# Replacements in a minibinder against phosphohistidine phosphatase

The target was phosphohistidine phosphatase from Desulfobulbales.

Target sequence: MRRLYLIRHAKSSWAEAGLDDFDRPLNHRGKADAPFMGRRLSGHGVRPDLIVASPAKRARKTARIIAEALGFAEKSIHLDSALYMAEVPALLETIAGVPDSTEELALVGHNYGITDLAEWLTGRSIGNIPTCGAVGIEFDCRSWSELKEGSGRLLFFDYPKKHSGRE

Starting minibinder: MKLTKRERRRQRRALMRRNRKRIKANYELLQRKLDEAKQAGEEPDIDEIEDILDNLNFAIQRLLKLMEEDAKD

Predicted complex (target, then binder):
Amino acid sequence: MRRLYLIRHAKSSWAEAGLDDFDRPLNHRGKADAPFMGRRLSGHGVRPDLIVASPAKRARKTARIIAEALGFAEKSIHLDSALYMAEVPALLETIAGVPDSTEELALVGHNYGITDLAEWLTGRSIGNIPTCGAVGIEFDCRSWSELKEGSGRLLFFDYPKKHSGRE
Amino acid sequence: MKLTKRERRRQRRALMRRNRKRIKANYELLQRKLDEAKQAGEEPDIDEIEDILDNLNFAIQRLLKLMEEDAKD
């Protein structure tokens, strides 16, 4: 069994005009949501062997905060520029390159690529993964290069606002 | 396996169409959320608006990049 976790970066700041999109930081809400979701993922039993993140500032920071909550060493996070602005084909190509010794893989990236990938892999309608939202998917596969449409079983879909005002 | 040049172009243009649809859908969703808040006499949900804007911004950036790549082909 292999597990894939698709994580959208946390909420980013629009405060600074003139920043390149790549360099936009997390806003205050995003900095609160990321450790919260790190605890939620820990509660779902998420224990990644490998974390691959977009190098965009907001995704990189989200990955670091979540890694800390999961006990994953920050310096072991792999940054892959192919994940920035990635759509399904590029995401699948990145996943196919992951060593087969990896049992639990987390990707930290951007919409709409991660929403589309989650829907393609599970055959389930998700619509939109909100910022800092996460989808867990399980596969009975021999290799990361063999993921197919509809081959994944949805384990969870969780996000910060699901819990606001109700806890 | 690697895609042929024709297959890459076809995939690229499919992604362009998908991003155009997403731009339109997010714009319409934004208008609907603003109208709903106005009708209810309430402030719009800022978290929801910002999420729509982030999705819209990325779809626009992806479409522009894909168009640039398509012009080079």

All structures and binding outcomes here were computed predictions, and none was measured experimentally.

## Round 1: D47->I/N55->V

It seemed that D47->I/N55->V left predicted affinity much lower than the starting design's. On binder helix 2, D47 had formed a salt bridge with target R29 and a backbone hydrogen bond with target K11. Binder N55 had hydrogen-bonded to target R8, N111 and N128. Hydrocarbon side chains probably suited these polar surroundings poorly, but the variant could not be placed reliably. The starting design remained the current lead.

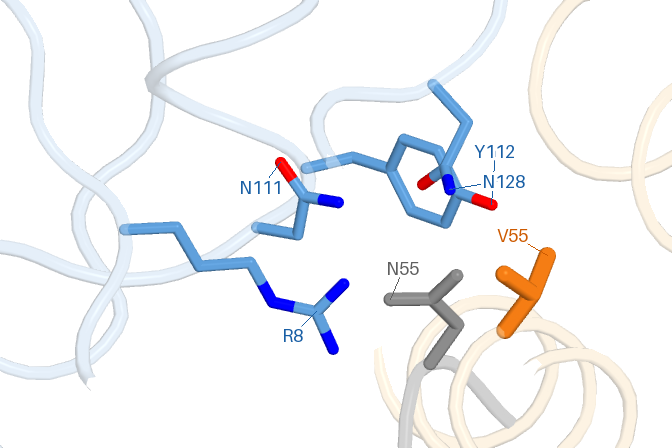
Binder N55->V, with the old side chain gray, the new one orange, and target R8, N111, Y112 and N128 blue. In every panel, a dashed line is a polar contact in that particular model; a bond that most other predictions lack is treated as absent in the text.

## Round 2: D45->E/D47->L

There was reason to expect that D45->E/D47->L made binding far weaker. D45, in a binder loop, had paired with target K161. Glutamate preserved that charge on a longer side chain, whereas leucine removed the acid facing target R29. The lost charge was a plausible cause, although no dependable pose emerged to check this. Both replacements were dropped.

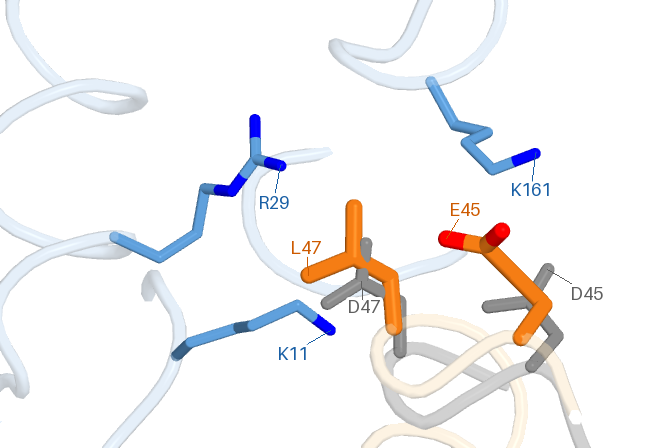
Binder D45->E/D47->L with target K11, R29 and K161.

## Round 3: R18->E/N55->D

The predicted effect of R18->E/N55->D on affinity was detrimental. On binder helix 1, E18 lost the arginine's salt bridge to target D116. Binder D55 paired with target R8 but gave up the hydrogen bonds to N111 and N128. Nearby, binder D51 exchanged target R8 for K11 and T131, suggesting that the two acids competed for one arginine. The current lead stood.

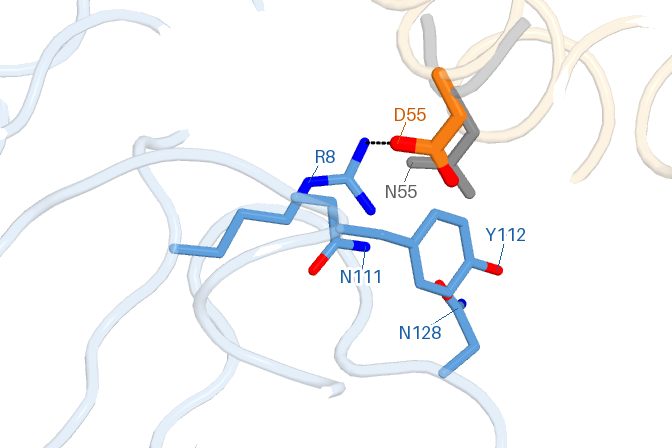
Binder N55->D among target R8, N111, Y112 and N128.

## Round 4: D45->V/E50->W

Here D45->V/E50->W lowered modelled binding sharply. Valine removed the loop's acidic partner for target K161, while tryptophan replaced a helix 2 glutamate that had only grazed target K11 and N27. Losing two acids near lysines may have hurt, as may the added bulk, but the binder's placement was too uncertain to tell. Neither was kept.

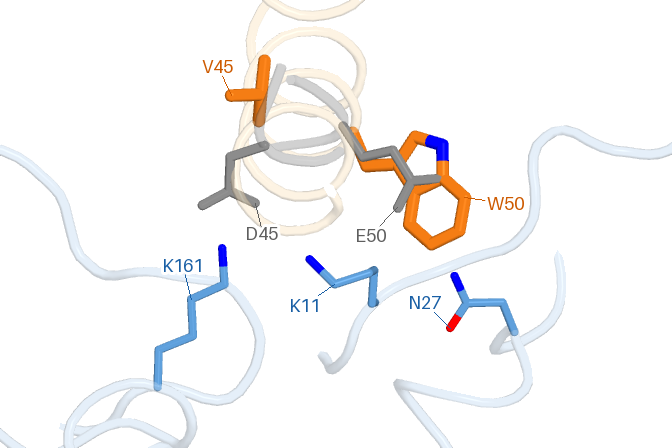
Binder D45->V/E50->W with target K11, N27 and K161.

## Round 5: E50->I/K65->R

My read on the prediction for E50->I/K65->R: probably a large loss in affinity. Binder K65, late in helix 2, had made no lasting contact, and E50 had only brushed the target. Those contacts did not explain such a drop, and the variant gave no trustworthy pose. The current lead was retained.

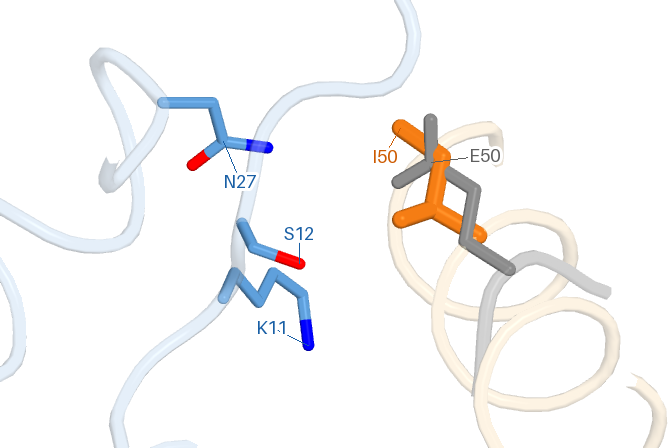
Binder E50->I near target K11, S12 and N27.

## Round 6: R22->F/N55->D

R22->F/N55->D appeared to leave computed affinity far lower. On binder helix 1, R22 had rested against target Y112 and paired with target D116, a salt bridge that phenylalanine could not supply. No reliable complex emerged. Since N55->D again removed the amide facing target N111 and N128, either replacement could have been responsible, and both were discarded.

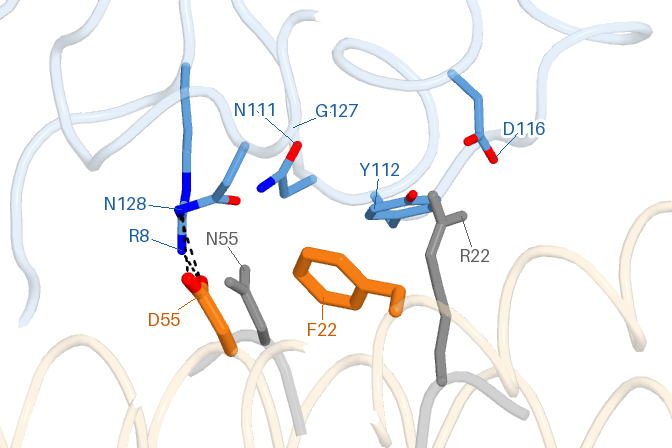
Binder R22->F/N55->D with target R8, N111, Y112, D116 and N128.

## Round 7: D51->E/F58->Y

There were grounds to expect that D51->E/F58->Y made binding stronger. On binder helix 2, the longer E51 kept the salt bridge to target R8 and reached K11 and T131 in place of N128. Binder Y58 preserved the ring's packing against target M85 and N111, added Y112, and hydrogen-bonded to the target backbone at A86 and G113. Its hydroxyl plausibly anchored the ring, though either replacement could have supplied the gain. This variant became the current lead.

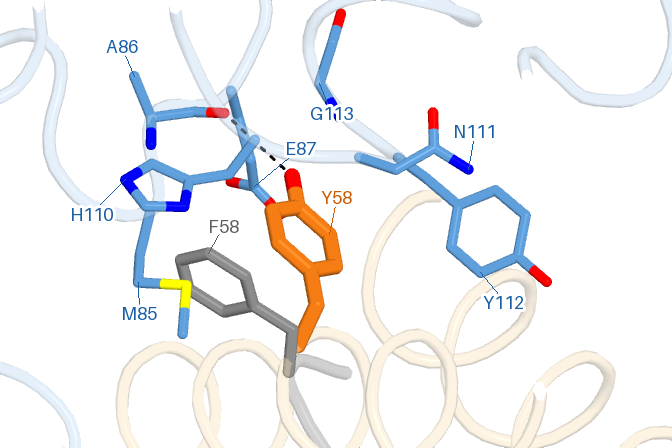
Binder F58->Y among target M85, A86, N111, Y112 and G113.

## Round 8: L66->H/K72->A

The computed effect of L66->H/K72->A on affinity was beneficial. Toward the end of binder helix 2, L66 had scarcely reached target E87, whereas H66 lay against it and formed a hydrogen bond. A polar ring probably suited that carboxylate better. Binder position 72 had no persistent contact before or after, so its contribution was unclear. Both replacements joined the current lead.

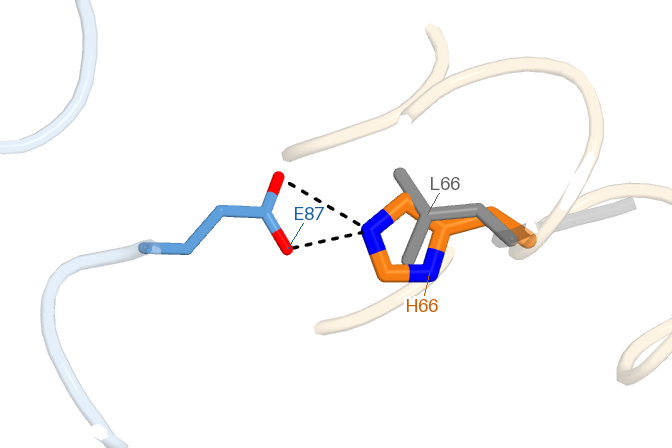
Binder L66->H beside target E87.

## Round 9: R22->V/D54->W

Here R22->V/D54->W greatly reduced predicted binding. Binder V22 still touched target Y112 but could not pair with D116. On binder helix 2, D54 had formed salt bridges with target R8, R24 and R58, which tryptophan traded for packing against target W14 and M85. Nonpolar contact apparently could not make up for the lost charge pairs, and the variant was set aside.

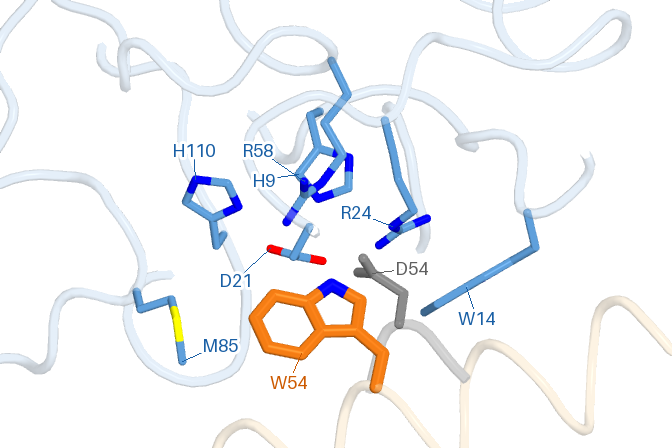
Binder D54->W with target W14, R24, R58 and M85.

## Round 10: Q11->R/Q61->M

My reading of Q11->R/Q61->M: probably no real difference in predicted affinity. On binder helix 1, R11 only skimmed target P89, as glutamine had. On helix 2, M61 extended the packing from target M85 to D21 and Y84, while binder H66 stopped packing against target E87. The broader contact brought no evident net benefit, so the current lead stayed.

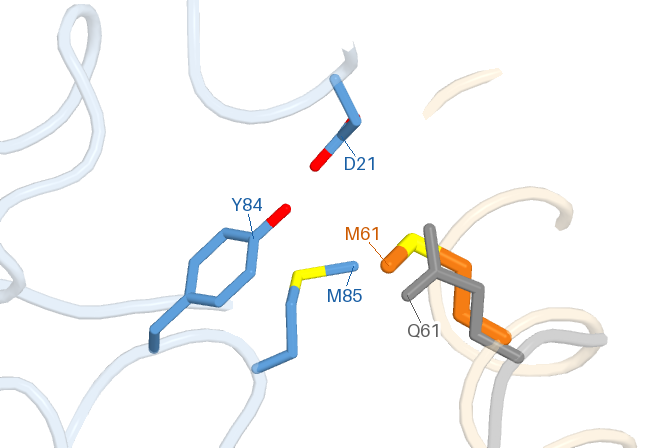
Binder Q61->M with target D21, Y84 and M85.

## Round 11: N55->H/N57->A

It seemed that N55->H/N57->A left modelled affinity higher. In the current lead, binder N55 had hydrogen-bonded to target R8 and touched Y112. Histidine instead bonded to target N111 and lay against both N111 and Y112, perhaps fitting well because it combined polarity with a flat ring. On the same helix, A57 gave up a hydrogen bond to target D21 but stayed against W14.

Elsewhere, binder D47 and E50 gained salt bridges to target K161 and K11, respectively, while E50 lost its hydrogen bonding with target W14. The two replacements were carried forward together, their contributions unresolved.

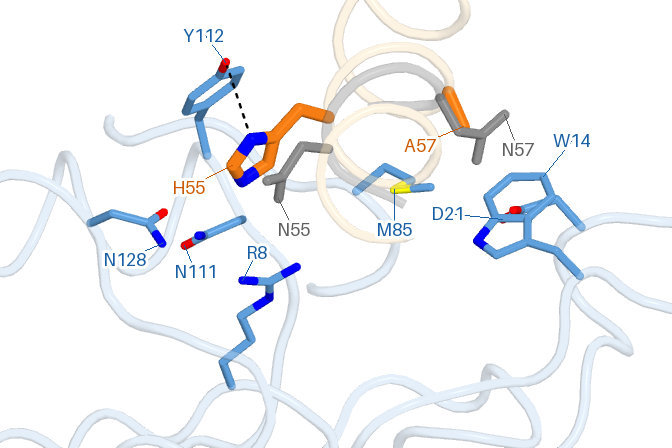
Binder N55->H/N57->A with target R8, W14, D21, N111 and Y112.

## Round 12: R18->K/H66->N

There was reason to expect that R18->K/H66->N made binding neither stronger nor weaker. Binder K18 maintained the salt bridge to target D116, and N66 maintained the hydrogen bond to target E87 without histidine's packing. Each apparently preserved enough of the original chemistry. Neither was adopted.

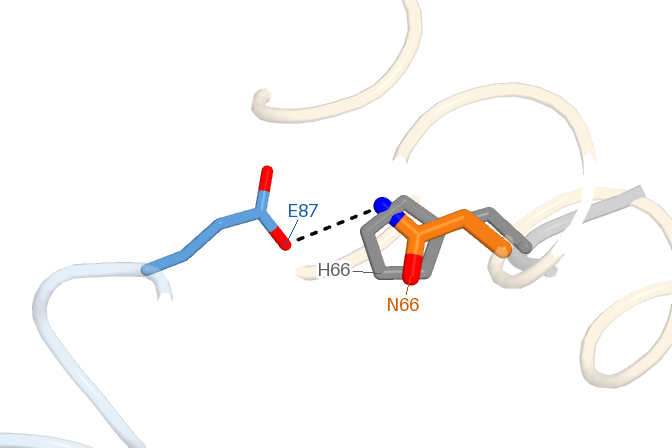
Binder H66->N beside target E87.

## Round 13: R18->H/D54->S

The expected effect of R18->H/D54->S on affinity was unfavorable. Binder H18 met target D116 with a hydrogen bond instead of a salt bridge. Binder S54, short and neutral, lost the salt bridges to target R8 and R24 and a hydrogen bond to W14, and some neighboring packing also disappeared. As in round 9, leaving those arginines without this acid was a likely cost. The current lead was unchanged.

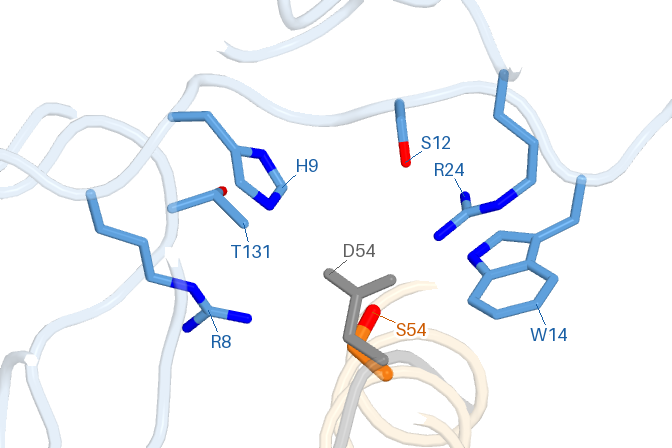
Binder D54->S with target R8, H9, W14 and R24.

## Round 14: R18->N/L53->F

Here R18->N/L53->F kept predicted binding steady. Binder N18 made no stable target contact, while F53 on helix 2 leaned on target W14 as leucine had. The salt bridge from binder position 18 to target D116 therefore looked dispensable, unless the new ring had offset its loss. The pair was not carried forward.

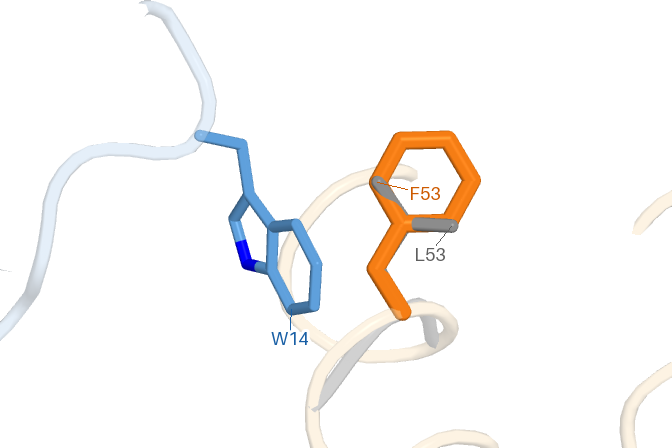
Binder L53->F beside target W14.

## Round 15: Y58->R/R62->E

My read on Y58->R/R62->E: probably a heavy loss in computed affinity. Arginine at binder position 58 paired with target D21, but lost tyrosine's bonds to the target backbone and sat near the target's own R24 and R58. One turn along helix 2, E62 replaced a salt bridge to target E87 with an acid close to both E87 and D116. Like-charge repulsion probably contributed as the binder shifted and helix 1 lost contact with target E87 and P89. Both replacements were rejected.

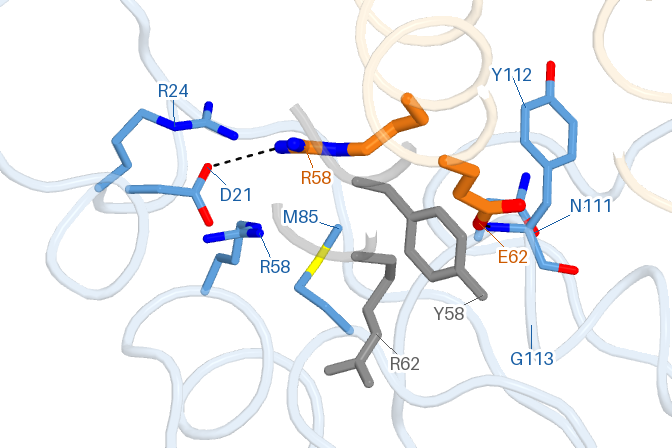
Binder Y58->R/R62->E with target D21, R24, R58, M85 and Y112.

## Round 16: Q11->I/R22->Q

Q11->I/R22->Q seemed to leave predicted affinity much lower. Binder I11 hardly reached target P89, and Q22 lost the salt bridge to target D116 along with most contact with Y112. Binder N26 and Y58 also lost hydrogen bonds to target Y112 and A86, respectively. This suggested that R22 had supported the surrounding interface, although its effect was not isolated. The current lead was kept.

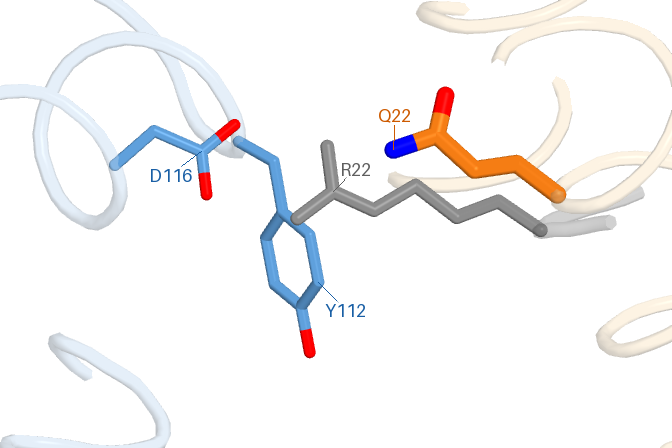
Binder R22->Q with target Y112 and D116.

## The final design

The best design came from round 11 and carried D51->E/N55->H/N57->A/F58->Y/L66->H/K72->A. It was predicted to bind far better than the start, with a confidently modelled interface.

Final sequence: MKLTKRERRRQRRALMRRNRKRIKANYELLQRKLDEAKQAGEEPDIDEIEEILDHLAYAIQRLLKHMEEDAAD

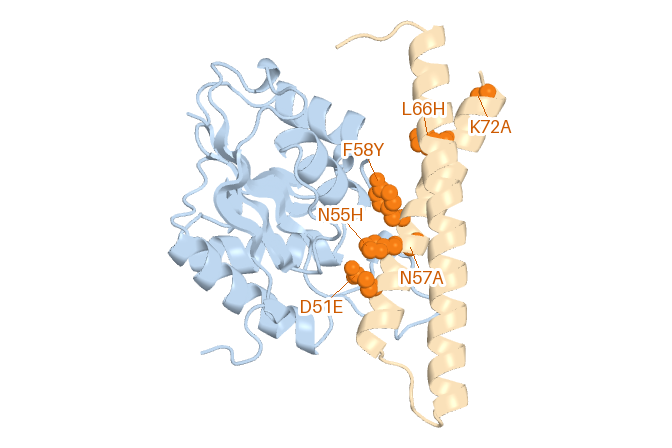
The final complex, with the target pale blue, the binder pale orange, and side chains that differ from the start as orange spheres.

## What the predictions favored

Replacements always came in pairs, so preferences at single positions remained inferences. Along binder helix 2, the predictions favored acids at 47, 50, 51 and 54, facing target R8, K11, R24, R29 and K161. Further along, they favored polar rings able to both pack and hydrogen-bond: histidine at 55 against target N111 and Y112, and tyrosine at 58 against target M85 and the backbone of A86 and G113.

The target's acidic patch was best matched by arginine at binder position 22, spanning target Y112 and D116, with arginine at 62 and a hydrogen-bond donor at 66 facing target E87. There was more latitude at binder positions 18, 53 and 61, and alanine sufficed at 57.

The changes to avoid were removing the binder's acids at 47, 50 or 54, replacing its R22 with a neutral residue, and placing charges at 58 and 62 beside like charges on the target. Every variant with one of these changes, or with valine or aspartate at 55, was predicted to bind more weakly.